A phenylalanine near the start of the target chain sits on a strand whose backbone is open to hydrogen bonding with a binder loop. The target is a YjbQ family protein from Candidatus Micrarchaeota, possibly just one domain of it, and the binder is a nanobody.

Target sequence: MEFFVSTKKKVELIDITEQVEGFVERSGVKTGACLVYAPHATAAVIINEFEPNLQSDFERVFEKMLPGGGYMHDKIDDNASAHLLSGILGSGRTIPVQDGRLALGTWQRIIFCEFDGPRAKRDITVTVMKV

Starting nanobody, numbered sequentially along the chain: QVQLQESGGGLVQPGGSLRLSCAASGRTENTIAMGWFRQAPGKGREFVASIRIYSGKTDYTDSVKGRFTISRDNAKNTMYLQMNNLKPEDTATYYCARSLILNIDNLEEDFDHWGQGTQVTVSS

A model of the two together, with the target as the first chain:
């Protein structure tokens, strides 16, 4: 199953946890794993706390890693640091499913990270696997 | 394909109430948000209300806050708009719409499927 987010800034973090929980519920899988995957070379999926001050800190750190110039790929697309962040952080996460729910810790949220926005539609794929 | 069918429009006096329904059928499993828009004669289509399917979060345009309530019955796959204290300026064709986008800005372009509309007329 898939859904989309719309990003408005160059760097943006979006909490997608509730939507992924909804897909797990609709799947009817009680015990298994859930793959959350962003098929984009300039975006990532992370698991962390979604707290406004921490989100501002993430954005600031990512913005410091995005300055142009000095990267060889910038001679082609002018977004080399977005590709590097995507590669470093990863495009997807696998989360256990227990009792029909995501087995997330109290402070864990599923966060979509944009590094090369704005983008009108960023697709996110959710696959729920039974074990 | 998803299909949307509005019902519940009609003629009502100022101060009256109507409840609009939007029945969704076909490919509905990917629906992320639903909303109501309206279009008065000679005007563009404007946002009225939206609801996120899983979180239940709602948004309203300012002119309807406190008077209109959007809701959804998951078992019937039906969205509702309860319209209370209706005013002549609420006269319009009302359209239901659905979105596959999680963080909508309530713009027409955020919605990919639309119903054919139902007329609401509030006599002055």
């Amino acid at each position: 199953m898939e859904f989309f987010v719309s990003t408005k800034k160059k760097v943006e973090l979006i909490d997608i946890t509730e939507q992924v929980e909804g897909f797990v519920e609709r799947s009817g899988v009680k015990t298994g794993a859930c793959l959350v995957y962003a098929p984009h070379a300039t975006a990532a999926v992370i698991i962390n706390e979604f707290e406004p001050n921490l989100q501002s800190d993430f954005e600031r750190v990512f913005e410091k890693m995005l300055p142009g110039g000095g990267y060889m790929h910038d001679k082609i697309d002018d977004n080399a640091s977005a590709h590097l962040l995507s590669g470093i952080l990863g495009s997807g996460r696998t989360i256990p499913v227990q009792d029909g729910r995501l087995a997330l810790g109290t402070w864990q949220r599923i966060i979509f990270c944009e590094f090369d926005g704005p983008r009108a539609k960023r697709d996110i794929t959710v696959t729920v696997m039974k074990v | 394909q998803v299909q949307l069918q509005e019902s519940g429009g009609g003629l009502v006096q100022p101060g009256g109430s109507l409840r609009l329904s939007c029945a969704a059928s076909g490919r509905t499993e990917n629906t992320i948000a639903m909303g109501w828009f309206r279009q008065a004669p000679g005007k563009g289509r404007e946002f009225v209300a939206s609801i996120r399917i899983y979180s239940g979060k709602t948004d309203y345009t300012d002119s309807v806050k406190g008077r209109f309530t959007i809701s959804r019955d998951n078992a019937k796959n039906t969205m509702y708009l309860q319209m209370n204290n209706l005013k002549p300026e609420d006269t319009a064709t009302y359209y239901c719409a659905r979105s596959l986008i999680l963080n909508i800005d309530n713009l027409e372009e955020d919605f990919d499927h639309w119903g054919q509309g139902t007329q609401v007329t509030v006599s002055s």

That phenylalanine is the target's Phe4. The nanobody's CDR3 runs alongside it, while CDR1 and CDR2 reach a neighbouring target helix bearing Glu18, Gln19, Gly22, Phe23 and Arg26. Nothing here is measured in a lab: the structures are predicted, and each effect is judged by a computed interface score. Every variant edits the reference, meaning the best nanobody so far.

The first variant combines Asn30Val and Ile32Asp in CDR1 with Leu102Tyr in CDR3, and the predicted effect is negative. Val30 only grazes the target. Asp32 hydrogen bonds to target Gln19 and the Phe4 backbone but gives up isoleucine's contact with Phe23. Tyr102 keeps leucine's partners, yet the binder's Leu100 loses its backbone bond to Phe4. Placing a charge beside aromatic rings may be costly, though no edit is isolated.

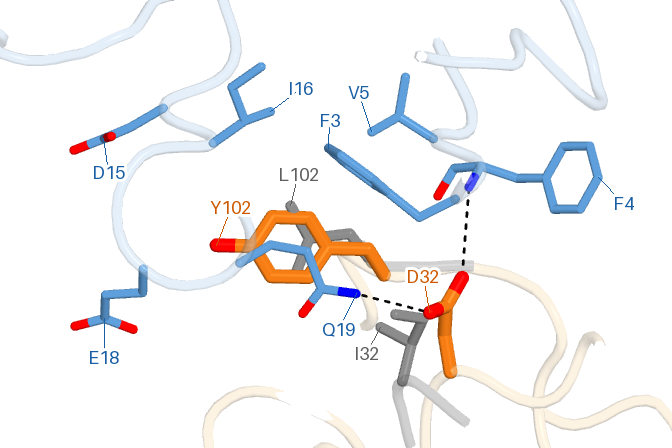
Leu102Tyr and Ile32Asp near target Phe3, Phe4, Val5 and Gln19, with old side chains gray, new ones orange and target residues blue. Each close-up shows one of several predicted models, with close polar atoms joined by dashes; the description keeps to bonds found in a majority of the models.

Tyr54Phe and Ser55Thr in CDR2, with Asp110Glu in CDR3, give a predicted gain. Phe54 surrenders tyrosine's hydrogen bond to target Arg26 but lies against Gln19, Gly22, Phe23 and Arg26. Glycine has no side chain, so it leaves room for a flat ring on the helix. Thr55, a methyl group larger than serine, settles against target Glu18, while position 110 stays off the interface. Closer packing may explain the gain, and all three edits enter the reference.

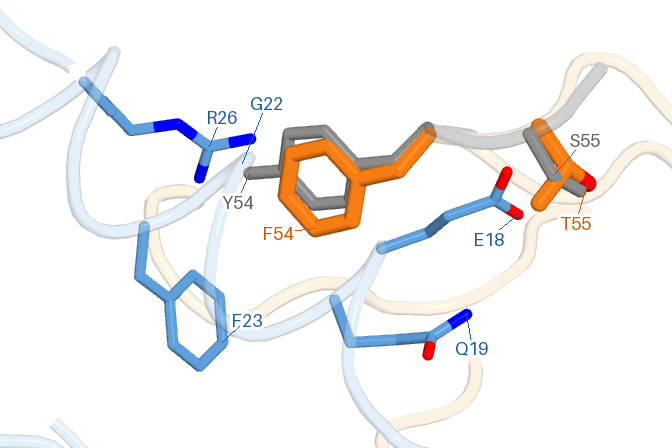
Tyr54Phe and Ser55Thr beside target Glu18, Gln19, Gly22, Phe23 and Arg26.

With Thr55Ser, Leu100Thr and Asn103Asp, predicted affinity is lower. Ser55 loosens the contact with target Glu18, whereas Thr100 retains leucine's contacts with Phe4. Asp103 trades a hydrogen bond to the target's Ser6 backbone for a backbone bond to Lys8. Aspartate lacks asparagine's side-chain hydrogen donor, which may contribute.

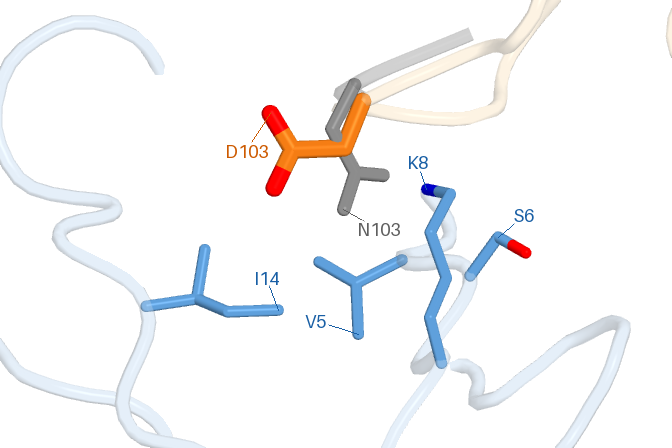
Asn103Asp near target Val5, Ser6, Lys8 and Ile14.

Ser99Thr, alone in CDR3, produces a large predicted gain. Neither residue makes lasting contact with the target, though the binder's Asn103 now rests against target Ile14. The direct contacts hardly explain so large an effect. Threonine's branched side chain may steady the loop in a shape that suits the strand. Thr99 is carried forward.

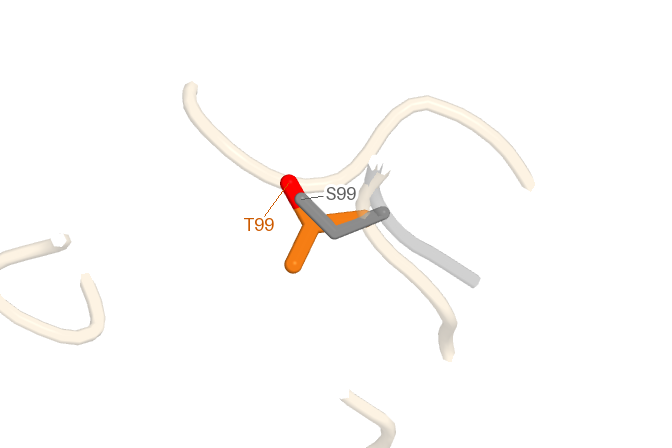
Ser99Thr, with no target residue near enough to draw.

Phe111Tyr leaves predicted affinity essentially unchanged. Both rings at this CDR3 position stay clear of the target, so the added hydroxyl has no partner there. The reference keeps phenylalanine.

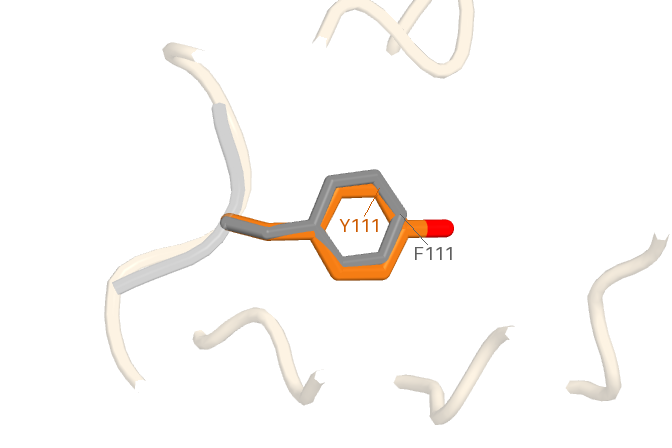
Phe111Tyr, with no target residue within drawing range.

Ile32Tyr, Ile101Arg and Leu102His together are far inferior by the score. The model cannot place this variant reliably, so its contacts are unknown. In the reference, Ile32 meets target Phe3 and Gln19, Ile101 lies against Phe4, Val5, Ser6 and Lys121, and Leu102 touches Phe3, Val5, Ile16 and Gln19. Polar replacements may suit this largely greasy patch poorly, and arginine would bring a positive charge near Lys121.

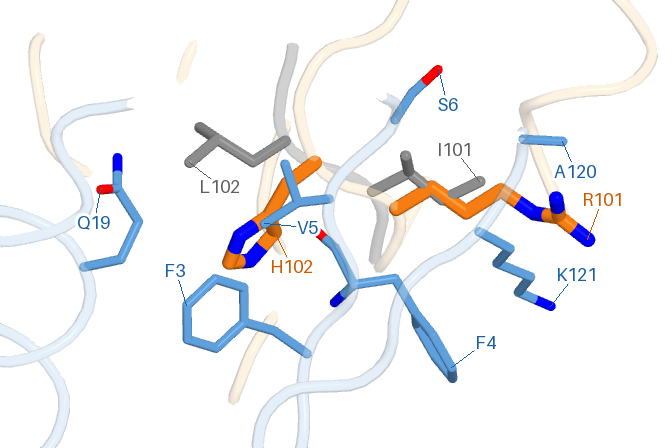
Leu102His and Ile101Arg laid onto the earlier design's pose, near target Phe3, Phe4, Val5, Gln19 and Lys121.

For Glu29Asp, Phe54Thr and Asn103Asp, the predicted effect is strongly negative. The shorter Asp29 in CDR1 loses its grip on target Met1 and its backbone bond to Arg26. Thr54 hydrogen bonds to Gln19 but lacks the ring's broad coverage of the helix. Asp103 forfeits asparagine's bonds to target Ser6, Lys8 and Glu12, perhaps repelled by that glutamate. All three loops lose contacts, so the blame cannot be assigned to one.

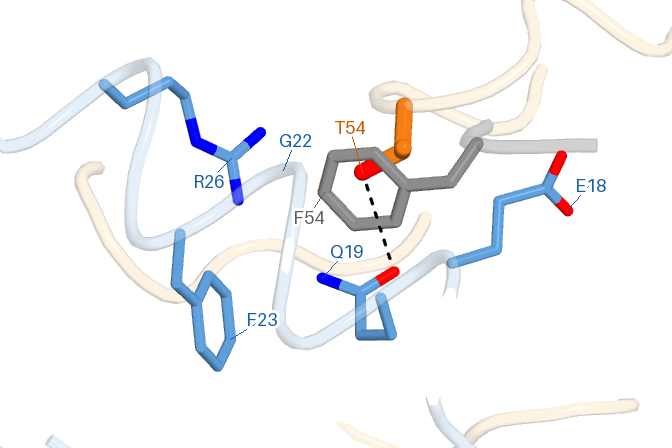
Phe54Thr facing target Glu18, Gln19, Gly22, Phe23 and Arg26.

On its own, Ile32Tyr brings a predicted loss. Tyrosine keeps the contact with target Gln19 but loses Phe3, and a new salt bridge from the binder's Arg52 to target Glu18 does not compensate. A compact hydrophobic side chain seems to fit here better than a long ring.

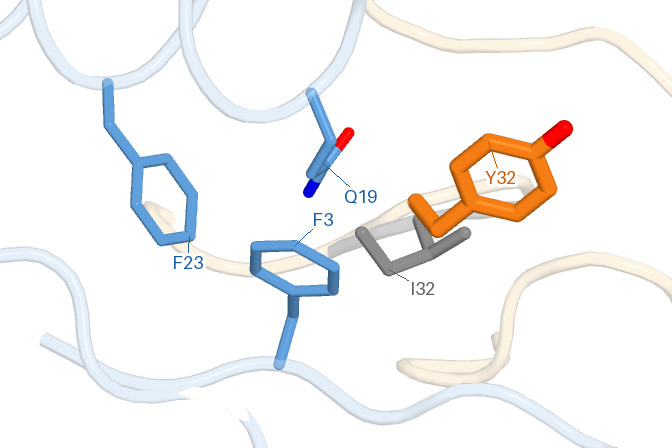
Ile32Tyr beside target Phe3, Gln19 and Phe23.

The predicted effect of Glu29Arg is neutral. Arginine preserves the contact with target Met1 and the backbone bond to Arg26, and adds a hydrogen bond to that residue's backbone. Since reversing the charge matters so little, a long side chain may count for more than its sign. Glu29 stays.

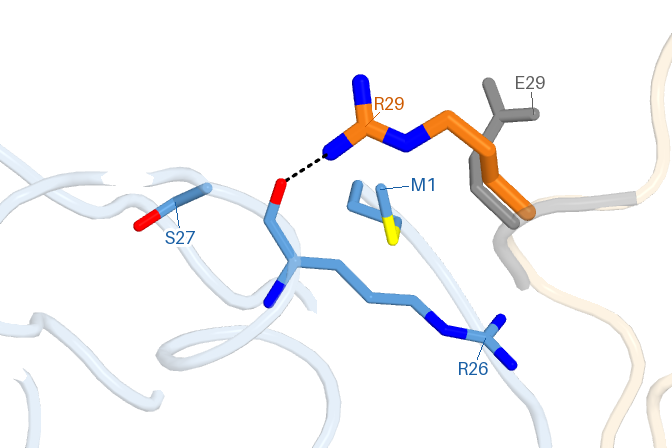
Glu29Arg near target Met1, Arg26 and Ser27.

With Arg52Glu in CDR2, predicted affinity is higher. Arginine has no persistent target contact in the reference, glutamate only brushes target Gln19, and the binder's Leu102 loses contact with Phe3. These contacts do not account for the gain, which might reflect a change in loop shape or overall charge. Glu52 joins the reference.

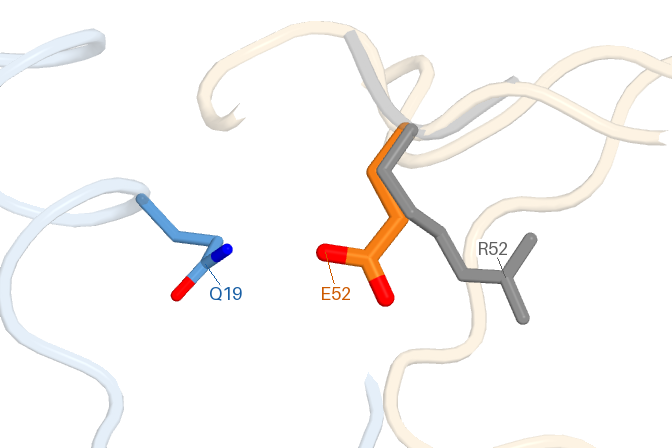
Arg52Glu next to target Gln19.

Glu52Arg, Thr55Ser and Lys57Ser, all in CDR2, are inferior by the score. Position 52 withdraws from target Gln19, Ser55 only skims Glu18, and the binder's Phe54 loses Glu18 too. Position 57 is out of contact either way. Undoing the previous gain may be explanation enough, although looser packing on the helix could add to it.

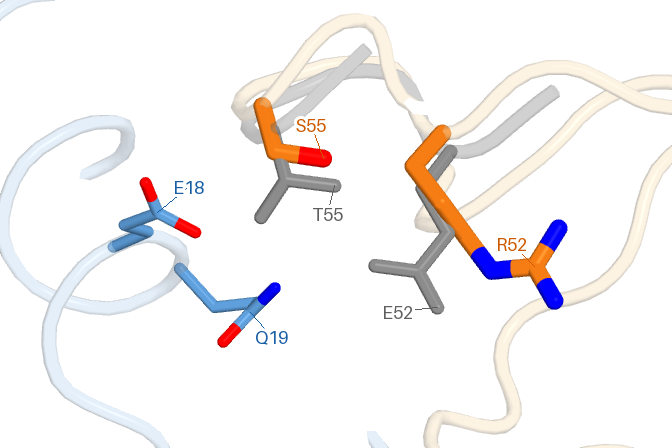
Thr55Ser and Glu52Arg near target Glu18 and Gln19.

Combining Asn30Ser, Leu102Trp and Asn103Ile results in a large predicted loss. No dependable binding arrangement emerges. In the reference, Asn30 touches target Met1 and bonds to the Glu2 backbone, while Leu102 sits against Val5 and Gln19. Tryptophan may be too bulky for that space, and isoleucine cannot supply the side-chain hydrogen bonds that Asn103 makes.

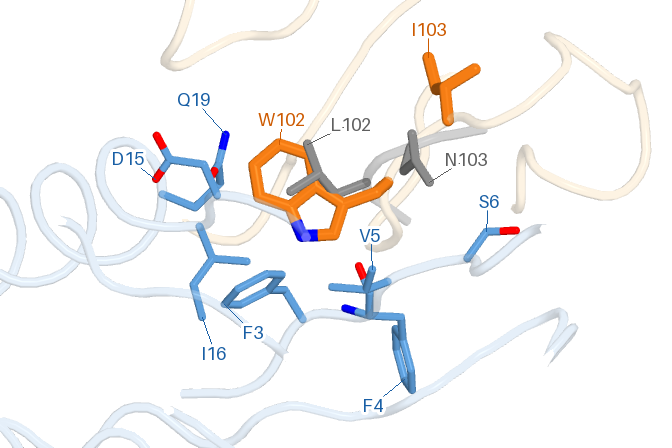
Leu102Trp and Asn103Ile superimposed on the earlier design's pose, near target Phe4, Val5, Ser6, Ile16 and Gln19.

Phe54Tyr, Gly56Asp and Leu100Pro make no appreciable difference to predicted affinity. Tyrosine covers the same helix residues as phenylalanine, which suggests that the ring matters more than the hydroxyl. Position 56 remains away from the target. Pro100 keeps both the packing and the backbone bond with target Phe4, presumably through its carbonyl, since proline has no backbone NH. The reference is unchanged.

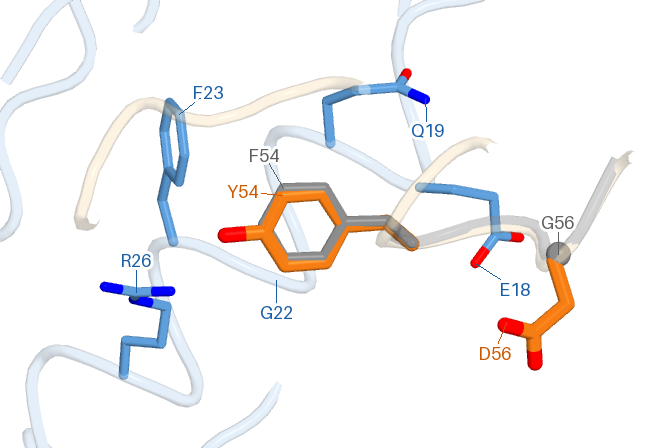
Phe54Tyr and Gly56Asp by target Glu18, Gln19, Gly22, Phe23 and Arg26.

The single edit Leu100Tyr has a negative predicted effect. Tyrosine retains leucine's contacts with target Phe4 and also reaches Lys121, lying against it and forming a hydrogen bond. The contacts leave the loss unexplained, and show that touching more of the target need not improve a design.

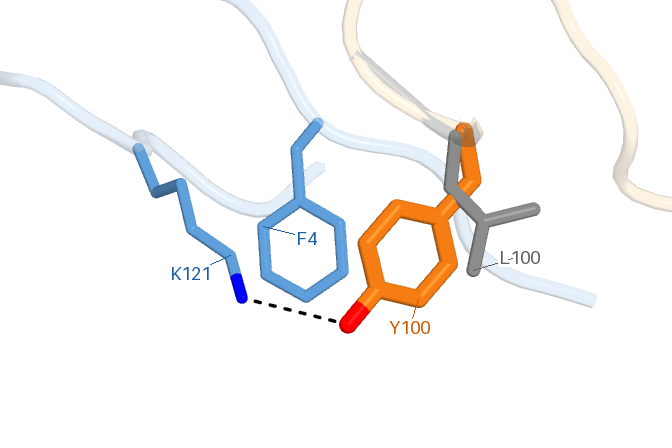
Leu100Tyr with target Phe4 and Lys121.

Ile53Glu in CDR2 is level with the reference by the score. Isoleucine only grazes target Arg26, whereas glutamate lies against it and forms a salt bridge. The attraction may be offset by the cost of pulling water away from both charges. The edit is not kept.

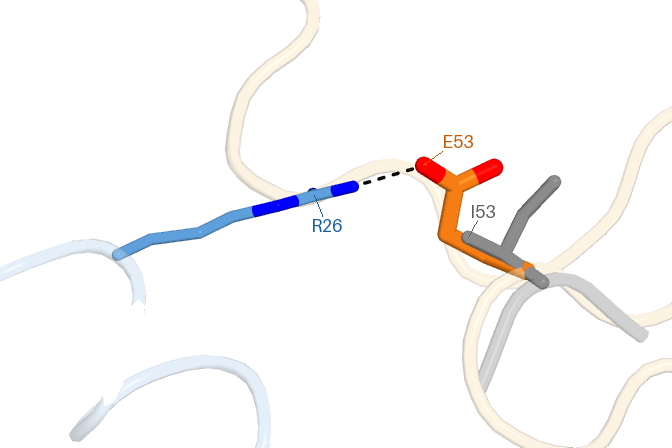
Ile53Glu beside target Arg26.

Predicted affinity is lower with Leu102Ser. Serine keeps the backbone bonds to target Phe4 and Ser6 and adds a hydrogen bond to the Phe4 backbone, but loses leucine's packing against Val5 and Gln19. This position appears to need hydrophobic filling as well as strand pairing.

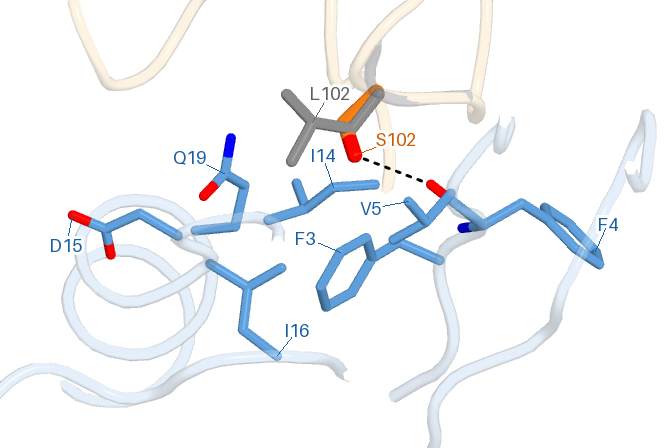
Leu102Ser among target Phe3, Phe4, Val5, Ile16 and Gln19.

Thr28Val, Phe54Leu and Leu102Ser add up to a large predicted loss. Val28 in CDR1 drops a faint contact with target Arg26. Leu54 holds Gln19 and Gly22 but misses Glu18, Phe23 and Arg26. Ser102 now touches Phe3 and bonds to Gln19, but again lacks Val5. The drop exceeds that of Leu102Ser alone, plausibly because leucine at 54 cannot spread across the helix as a ring does.

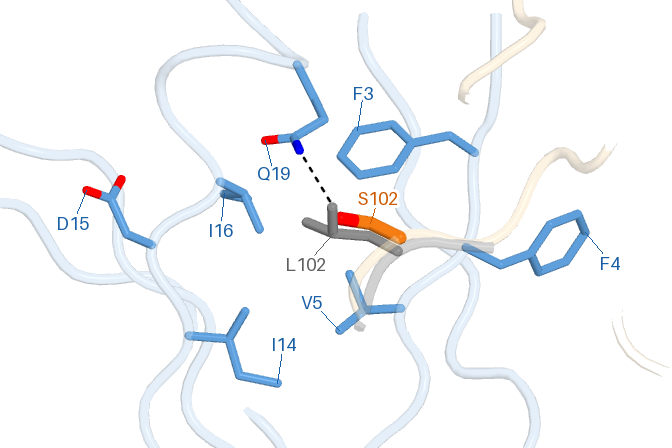
Leu102Ser near target Phe3, Phe4, Val5 and Gln19.

The variant with Ile32Phe, Thr55Asp and Asp105Glu is markedly inferior by the score. Phe32 loses target Phe3 and scarcely reaches Gln19, echoing the poor fit of tyrosine. Asp55 leaves target Glu18, as might be expected of like charges. Glu105 in CDR3 still touches target Lys8 but without aspartate's salt bridge. Any of these could contribute.

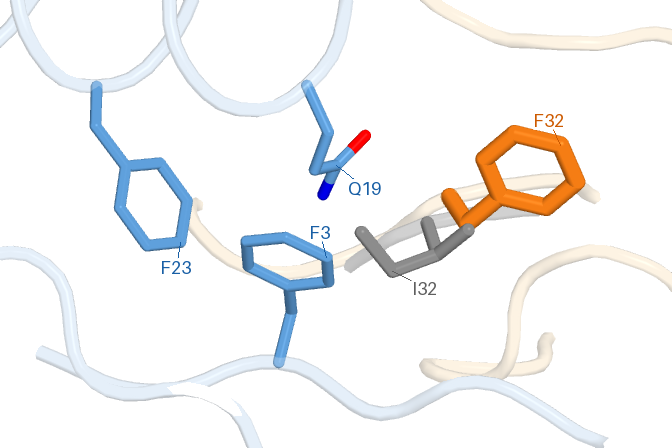
Ile32Phe beside target Phe3, Gln19 and Phe23.

The best design overall carries Arg52Glu, Tyr54Phe, Ser55Thr, Ser99Thr and Asp110Glu. It is far superior to the start by the score, and its interface is predicted with confidence.

Final nanobody: QVQLQESGGGLVQPGGSLRLSCAASGRTENTIAMGWFRQAPGKGREFVASIEIFTGKTDYTDSVKGRFTISRDNAKNTMYLQMNNLKPEDTATYYCARTLILNIDNLEEEFDHWGQGTQVTVSS

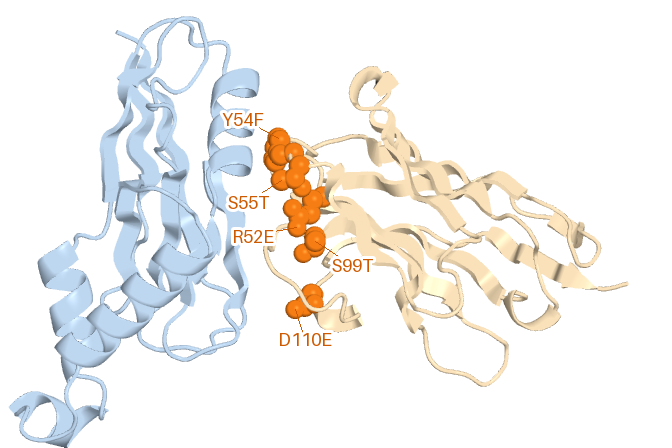
The final complex, with the target pale blue, the binder pale orange and side chains that differ from the start as orange spheres.

Against this target, the predictions favor a CDR3 that pairs its backbone with target Phe4 and Ser6, with medium-sized hydrophobic side chains at binder positions 100 to 102. Leu102 covers target Val5 and Gln19, and proline appears tolerable at 100. The favored designs also keep Asn103, bonding to target Ser6, Lys8 and Glu12, and Asp105, paired with Lys8, though neither is tested alone.

On the helix side, they favor isoleucine at binder position 32 against target Phe3 and Gln19, an aromatic ring at 54 over Gly22 and Phe23, and probably threonine at 55 against Glu18. A long side chain of either charge serves at 29. Thr99 and Glu52 each raise predicted affinity with little or no direct contact, so positions behind the interface deserve attention too.

The predictions disfavor rings at 32, tyrosine at 100 and serine at 102. Less certainly, because these edits come in groups, they disfavor rings at 102, loss of the ring at 54, replacement of Asn103, and aspartate at 32 or 55. None of the single edits that add a hydrogen bond or salt bridge yields a predicted gain, so such bonds are a poor reason to give up hydrophobic packing here.